# Changing a nanobody's interface with a FeoA family protein

The target, a FeoA family protein from Eggerthellaceae: MKLSDARTGSAHTITACHASGPARARLDSLGLVVGERVDVLSSSWAGLILEIKGSRLALCKAVADTMEVSA

The starting binder, a 126-residue nanobody: QVQLVESGGGSVQAGGSLRLSCAASGNTGRIVELGWFRQAPGKEREGVAALDVDFGASYYADSVKGRFTVSLDNAKNTVYLQMNSLKPEDTALYYCAALVQIRSPGHRYPQFYYYWGQGTQVTVSA

The two are predicted to dock like this:
Amino acid sequence: MKLSDARTGSAHTITACHASGPARARLDSLGLVVGERVDVLSSSWAGLILEIKGSRLALCKAVADTMEVSA
Amino acid sequence: QVQLVESGGGSVQAGGSLRLSCAASGNTGRIVELGWFRQAPGKEREGVAALDVDFGASYYADSVKGRFTVSLDNAKNTVYLQMNSLKPEDTALYYCAALVQIRSPGHRYPQFYYYWGQGTQVTVSA
């Protein structure tokens, strides 16, 4: 499923990333890579607030659309 | 705290164009997302377009894709919404919104807050 469709309070494992170039490099630097667990703390139309490896970050829906997660 | 001031609303005939502006001011934290929401009478507020400041990526509601464009002028802290091929169903109060990241002393994690403008009316006549 797409990360952008994940619900508030859910947890998932990243299974694919379709971003390229600078966007991919920034996702990698934030630890948003295949195999990593993410907890969705908040999900809205505008974007997600995620927890990954004890850090919290915001990710807009356009970027979240490039990532797939386990159901 | 962040203050958001919208401008550029008005009345236009179907097929016309408008450009909305939203100036952000204040120095409370880092703006990570800027976007536009709208609310028509009797309906829930819905997202229209958003821009991720860090990634430069734009996101659009399906109903506006290909017609609306969101953009940012970093030097002026101003987000724009260019609205083309307007339809009567685009009639709504349009709000600017900002997601702001704040790091406070003594907190392990950054906090995230939404700030909202007062809105600017867009009316599209058939």
């Amino acid at each position: 499923m797409k990360l952008s469709d994940a619900r508030t309070g859910s947890a998932h494992t990243i299974t694919a990333c379709h971003a390229s170039g600078p966007a991919r490099a920034r996702l990698d630097s934030l630890g948003l890579v295949v195999g990593e667990r993410v907890d969705v703390l908040s999900s809205s139309w505008a974007g997600l607030i995620l927890e990954i490896k004890g850090s919290r970050l915001a990710l807009c829906k356009a970027v979240a659309d490039t990532m797939e997660v386990s159901a | 705290q962040v203050q958001l001031v919208e401008s550029g609303g008005g009345s236009v005939q179907a097929g016309g164009s408008l450009r909305l502006s939203c100036a952000a001011s204040g120095n409370t934290g880092r703006i990570v997302e800027l976007g536009w929401f709208r609310q028509a009478p009797g309906k829930e507020r819905e997202g229209v377009a958003a821009l991720d400041v860090d990634f430069g990526a734009s996101y659009y509601a399906d109903s506006v894709k290909g017609r609306f464009t969101v953009s940012l002028d970093n030097a002026k802290n101003t987000v724009y919404l260019q609205m083309n091929s307007l339809k009567p169903e685009d009639t709504a109060l349009y709000y600017c919104a900002a997601l702001v990241q704040i790091r406070s002393p003594g907190h392990r994690y950054p906090q995230f807050y939404y700030y909202w403008g007062q809105g600017t009316q867009v009316t599209v006549s058939a």

Numbering runs sequentially along each chain, not by an antibody scheme. Every structure and outcome here is a computed view of the interface, not a laboratory measurement.

The target site includes a helical surface (A23, R26, L27, L30, K61 to V63), strand residues (S44, I49, E51, S55 to C60) and a loop carrying W45 and A46. The binder's CDR2 faces the helices, its CDR3 lies against the strands, and its framework F37 meets target W45. Each step modifies the running best, initially the starting design.

## Step 1: S58H and Y59F

In CDR2, S58 grazes target A62, while Y59 rests against target W45, K61 and A62. With both changed, the design ranks worse. It cannot be placed confidently on the target, so contacts offer no explanation, and neither change can be singled out.

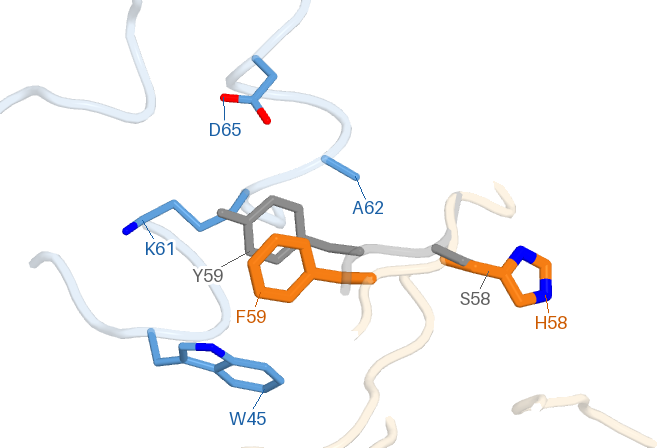
Y59F and S58H near target W45, K61 and A62, with old side chains gray, new ones orange and target residues blue. The close-ups each come from a single predicted structure, whose polar contacts are dashed; the text follows the consensus of the predictions, so the two can differ.

## Step 2: Y59L

The same tyrosine, beside target W45, K61 and A62, now becomes leucine. Predicted affinity rises, and Y59L is kept. Leucine contacts target W45 and A46, suggesting that a compact nonpolar side chain suits this loop. Binder Y109 and P110 also gain contacts with target E51 and R56, respectively.

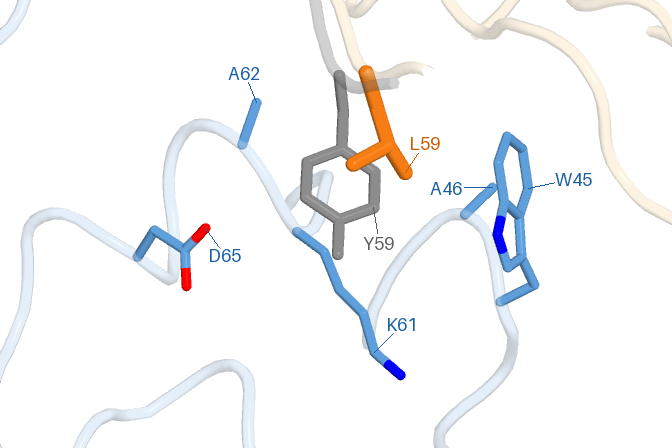
Y59L with target W45, A46, K61 and A62.

## Step 3: G56D and Q101E

Neither G56 in CDR2 nor Q101 in CDR3 touches the target consistently. The pair ranks better and joins the running best. The new acidic side chains make no lasting contact either, leaving the gain unexplained.

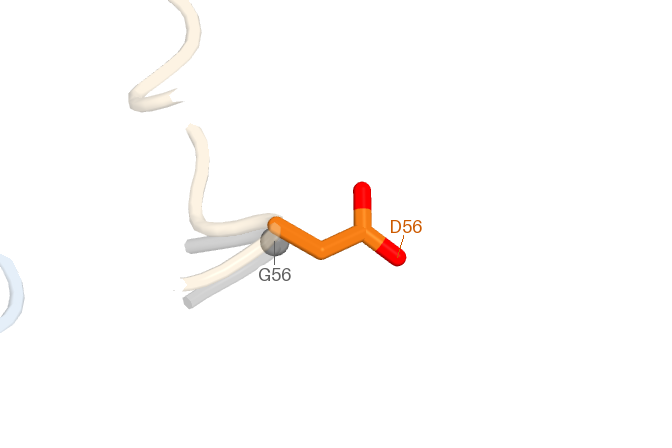
G56D, with no target residue near enough to draw.

## Step 4: A57W

CDR2's A57 sits just within reach of target C60, A62 and V63. Tryptophan makes predicted affinity fall sharply. No reliable complex emerges, probably because the large ring has too little room.

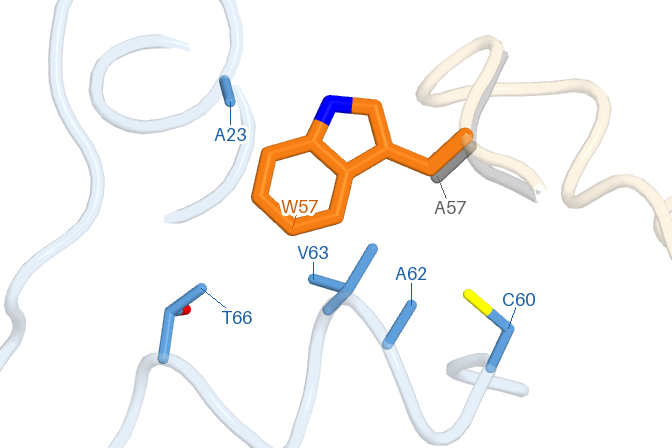
A57W beside target C60, A62 and V63.

## Step 5: F112V

F112 in CDR3 lies across target I49, R56, L57 and A58. The valine variant ranks far worse. Its placement is uncertain, but a short, branched side chain likely cannot cover the strand surface as the ring does.

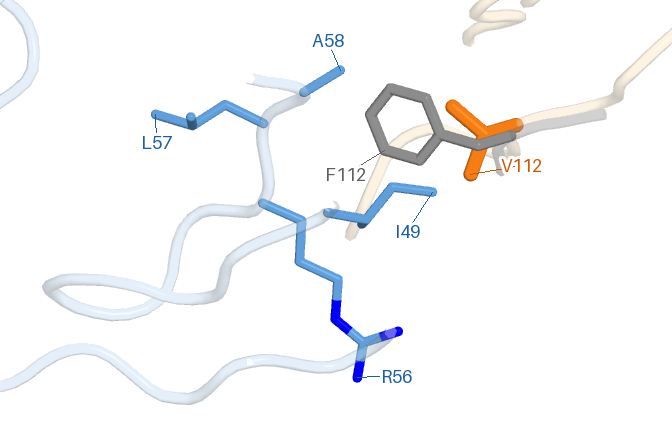
F112V laid onto the earlier design's pose, with target I49, R56, L57 and A58.

## Step 6: D52L

D52 in CDR2 touches target C60 and hydrogen-bonds to its backbone. Predicted affinity falls steeply with leucine, and the model finds no dependable binding arrangement. Leucine's side chain cannot form that hydrogen bond, a plausible cause.

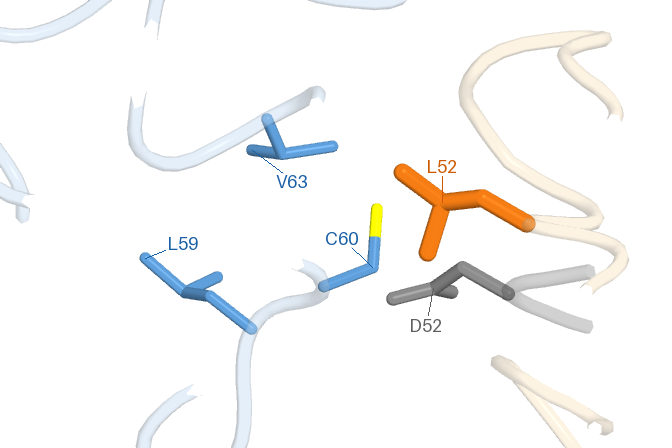
D52L near target L59, C60 and V63.

## Step 7: E33I

CDR1's E33 leans on target A46. With isoleucine the design ranks far better, and the change carries forward. I33 contacts both A46 and C60 of the target, while binder V32, D52 and L59 newly reach target A58, V63 and C60, respectively. Replacing a charge in this largely nonpolar patch probably lets the surfaces settle closer together.

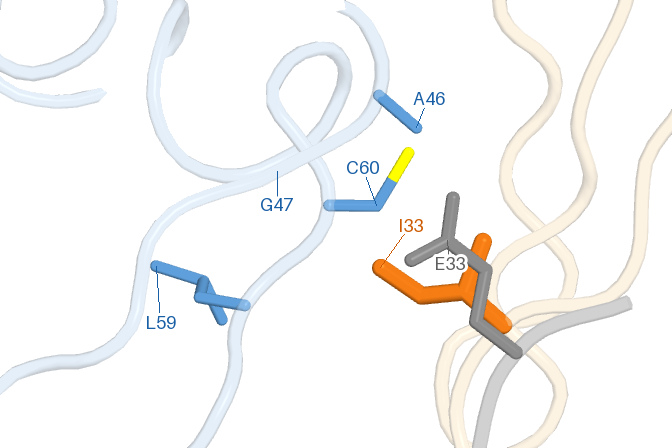
E33I with target A46, G47, L59 and C60.

## Step 8: I33F

That isoleucine, against target A46 and C60, becomes phenylalanine. Predicted affinity falls. The ring additionally reaches target G47, A58 and L59, but binder D52, L59 and Y109 lose contacts elsewhere. Its bulk may displace them: extra contacts at one position need not improve the whole interface.

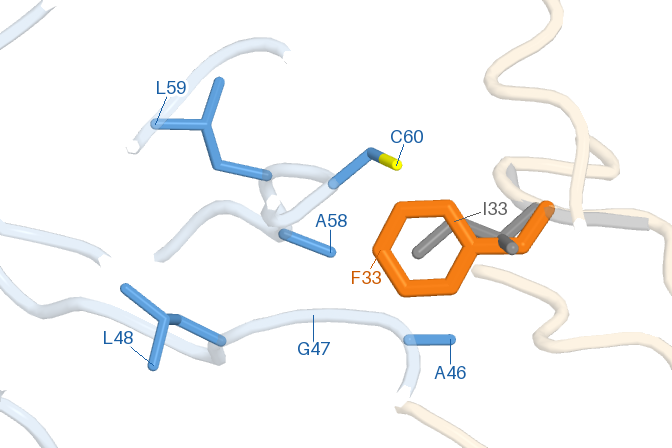
I33F among target A46, G47, A58, L59 and C60.

## Step 9: I33V and A50S

Binder I33 spans target A46 and C60, and CDR2's A50 brushes target W45 and A46. This combination ranks far worse. V33 touches target W45 and A46 but misses C60, and S50 has no consistent partner. Valine may be too short or serine too polar; the step cannot separate these explanations.

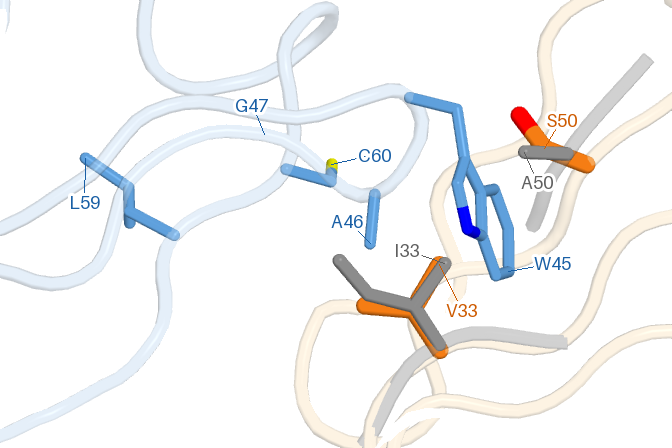
I33V and A50S near target W45, A46 and C60.

## Step 10: D52L alongside I33

Binder D52 now touches target V63 as well as bonding to the C60 backbone. Leucine again sends predicted affinity far down, with no trustworthy placement. Even beside the nonpolar I33, this position appears to need a hydrogen-bond acceptor.

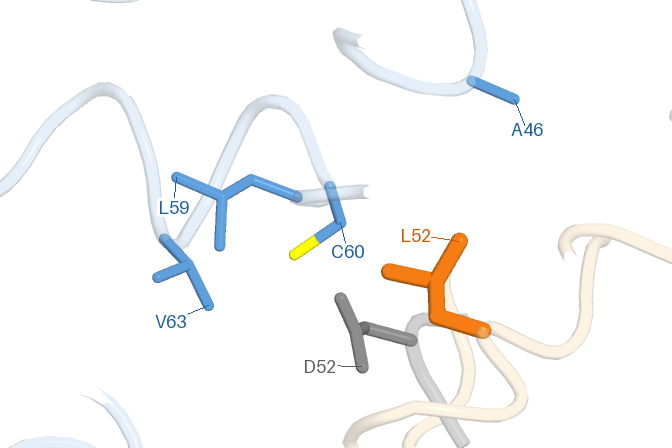
D52L with target A46, L59, C60 and V63.

## Step 11: V32T and R108P

V32 in CDR1 contacts target A58, and R108 in CDR3 skims target G54. The ranking is about unchanged, so neither change is kept. Threonine, shaped much like valine, retains the A58 contact, while proline makes no steady one. Some contacts elsewhere disappear without evident net cost.

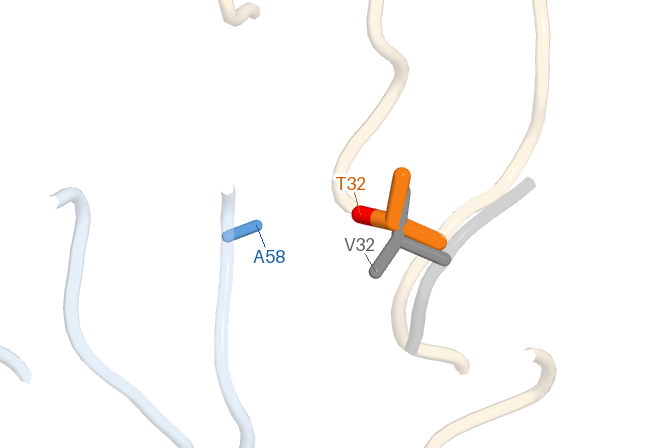
V32T beside target A58.

## Step 12: Y114F

CDR3's Y114 hydrogen-bonds to target S44. Removing its hydroxyl lowers predicted affinity. Phenylalanine only grazes that serine, so losing the bond with nothing in exchange is the likely cost.

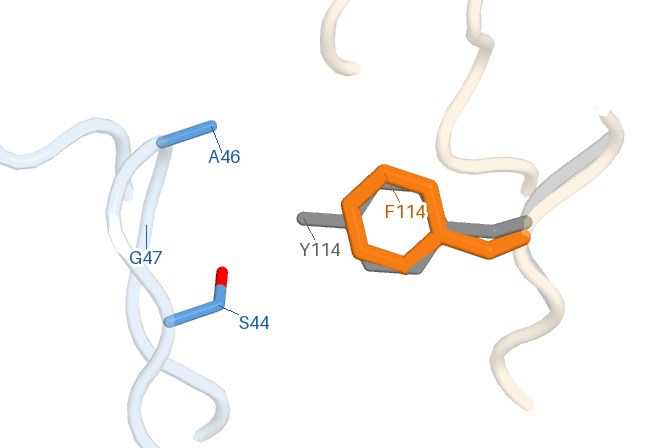
Y114F near target S44, A46 and G47.

## Step 13: F112I

Isoleucine replaces the binder ring covering target I49, R56, L57 and A58. The design ranks far worse. I112 keeps these contacts except R56, and those of binder I33 and L59 shift. Together with F112V, this suggests that nonpolar character is insufficient without the ring's breadth.

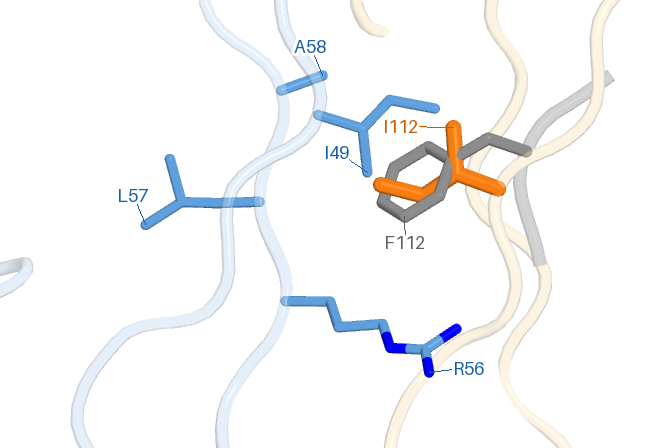
F112I against target I49, R56, L57 and A58.

## Step 14: L99H

L99 in CDR3 has only a glancing contact with target A58. Histidine brings a large fall in predicted affinity. It lightly touches target S44 and I49, while binder D52 loses target V63 and binder L59 loses target A46. Leucine may support the neighboring loops in a way the polar ring cannot.

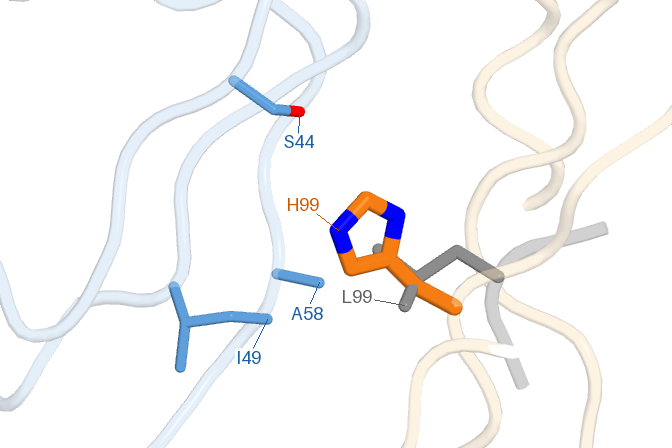
L99H with target S44, I49 and A58.

## Step 15: F55I and S58M

In CDR2, F55 nestles among target A23, R26, L27, L30, L59 and V63, while S58 brushes A62. The pair ranks worse. I55 reaches only target P22, A23 and V63, M58 stays peripheral, and binder D52 loses its hydrogen bond. An underfilled pocket is plausible, although neither change is isolated.

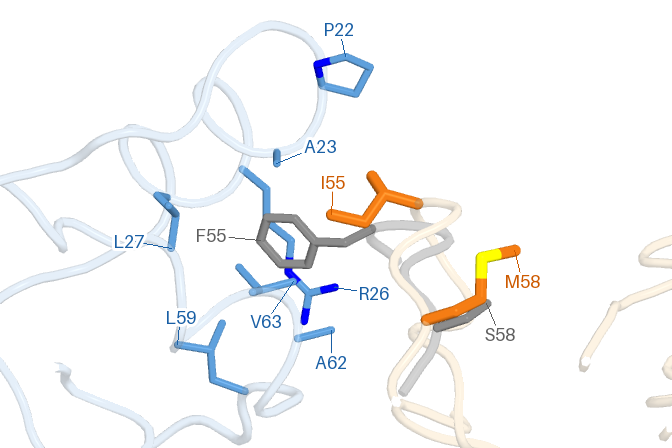
F55I and S58M near target P22, A23, R26, A62 and V63.

## Step 16: Y109L and Y114W

In CDR3, Y109 hydrogen-bonds to target E51 and rests against E51 and R56; Y114 bonds to target S44. Predicted affinity rises, and both changes enter the running best. L109 contacts target S55 and R56, W114 meets target A46, and the backbone of binder P110 gains a hydrogen bond to target R56. These interactions apparently outweigh the lost tyrosine bonds, though credit belongs to the pair.

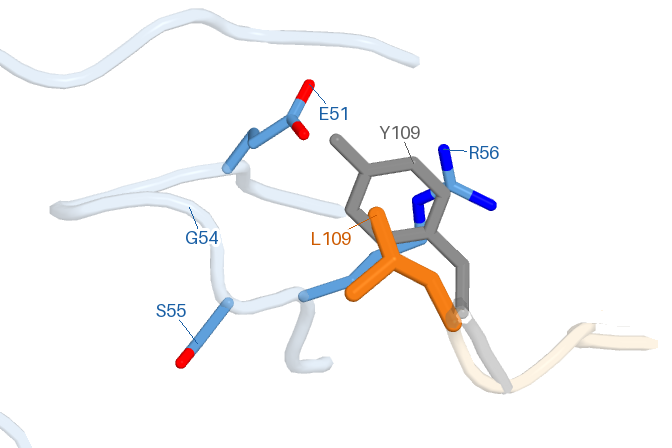
Y109L beside target E51, G54, S55 and R56.

## Step 17: D52E

Binder D52, bonded to the target's C60 backbone and touching V63, grows by one carbon. The variant ranks worse. Glutamate preserves the bond and adds target L59, but binder F55 loses target L30 and L59. The longer side chain may nudge that ring partly out of its pocket.

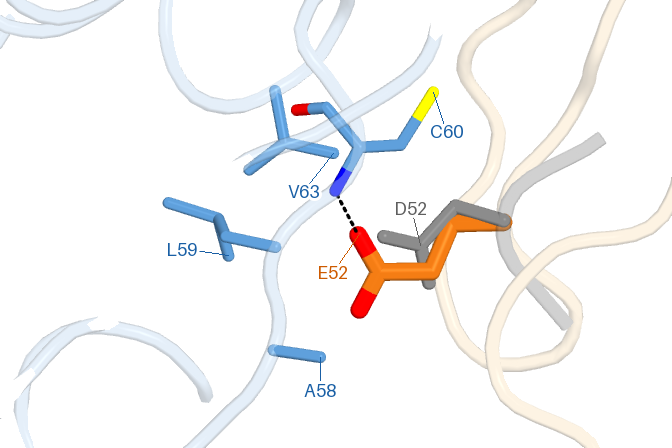
D52E with target A58, L59, C60 and V63.

## Step 18: F55I and F112Q

Binder F55 fills the pocket by the target's helices, and F112 covers target I49 and R56 to A58. Replacing both makes predicted affinity fall sharply. I55 retains only target A23, R26 and V63, while Q112 touches target I49 and hydrogen-bonds to R56. The new bond seemingly cannot repay the lost nonpolar contact.

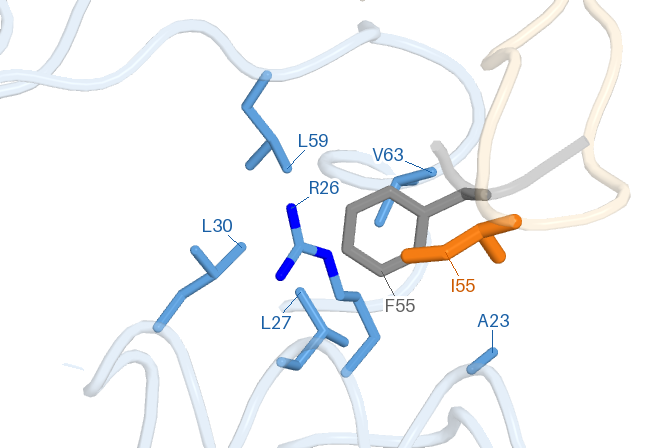
F55I among target A23, R26, L27, L30, L59 and V63.

## The resulting design

The overall best comes from step 16. It carries E33I, G56D, Y59L, Q101E, Y109L and Y114W, ranks far better than the start, and has a confidently predicted interface.

Its sequence: QVQLVESGGGSVQAGGSLRLSCAASGNTGRIVILGWFRQAPGKEREGVAALDVDFDASLYADSVKGRFTVSLDNAKNTVYLQMNSLKPEDTALYYCAALVEIRSPGHRLPQFYWYWGQGTQVTVSA

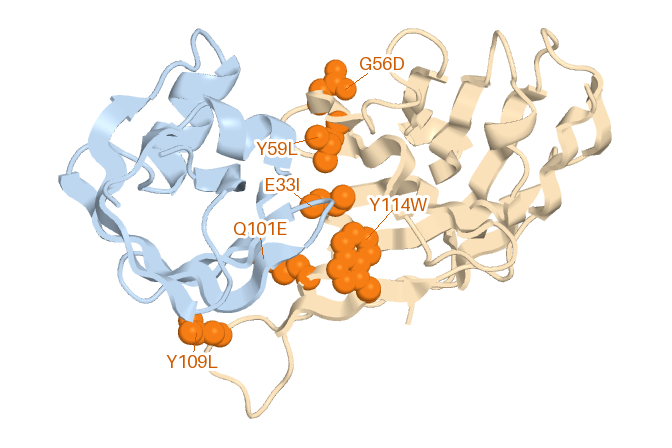
The whole final complex, with the target pale blue, the binder pale orange and side chains that differ from the start as orange spheres.

## What this target wants from a binder

The predictions favor two aromatic anchors on the binder: F112 across the target's strands and F55 in the pocket by its helices, although F55 is only ever changed alongside another residue. They also favor a short hydrogen-bond acceptor, binder D52, at the target's C60 backbone. Binder D54 forms a salt bridge with target R26, but its contribution is untested.

Around target W45, A46 and C60, medium-sized nonpolar side chains rank best, with binder I33 and L59 each supported by a single change. In CDR3, L109 and W114 are favored together. So are binder D56 and E101, for reasons the contacts do not reveal.

The predictions argue against tryptophan at binder position 57, glutamate or phenylalanine at 33, leucine or glutamate at 52, histidine at 99, smaller aliphatic residues at 112, and simply removing the tyrosine hydroxyl at 114.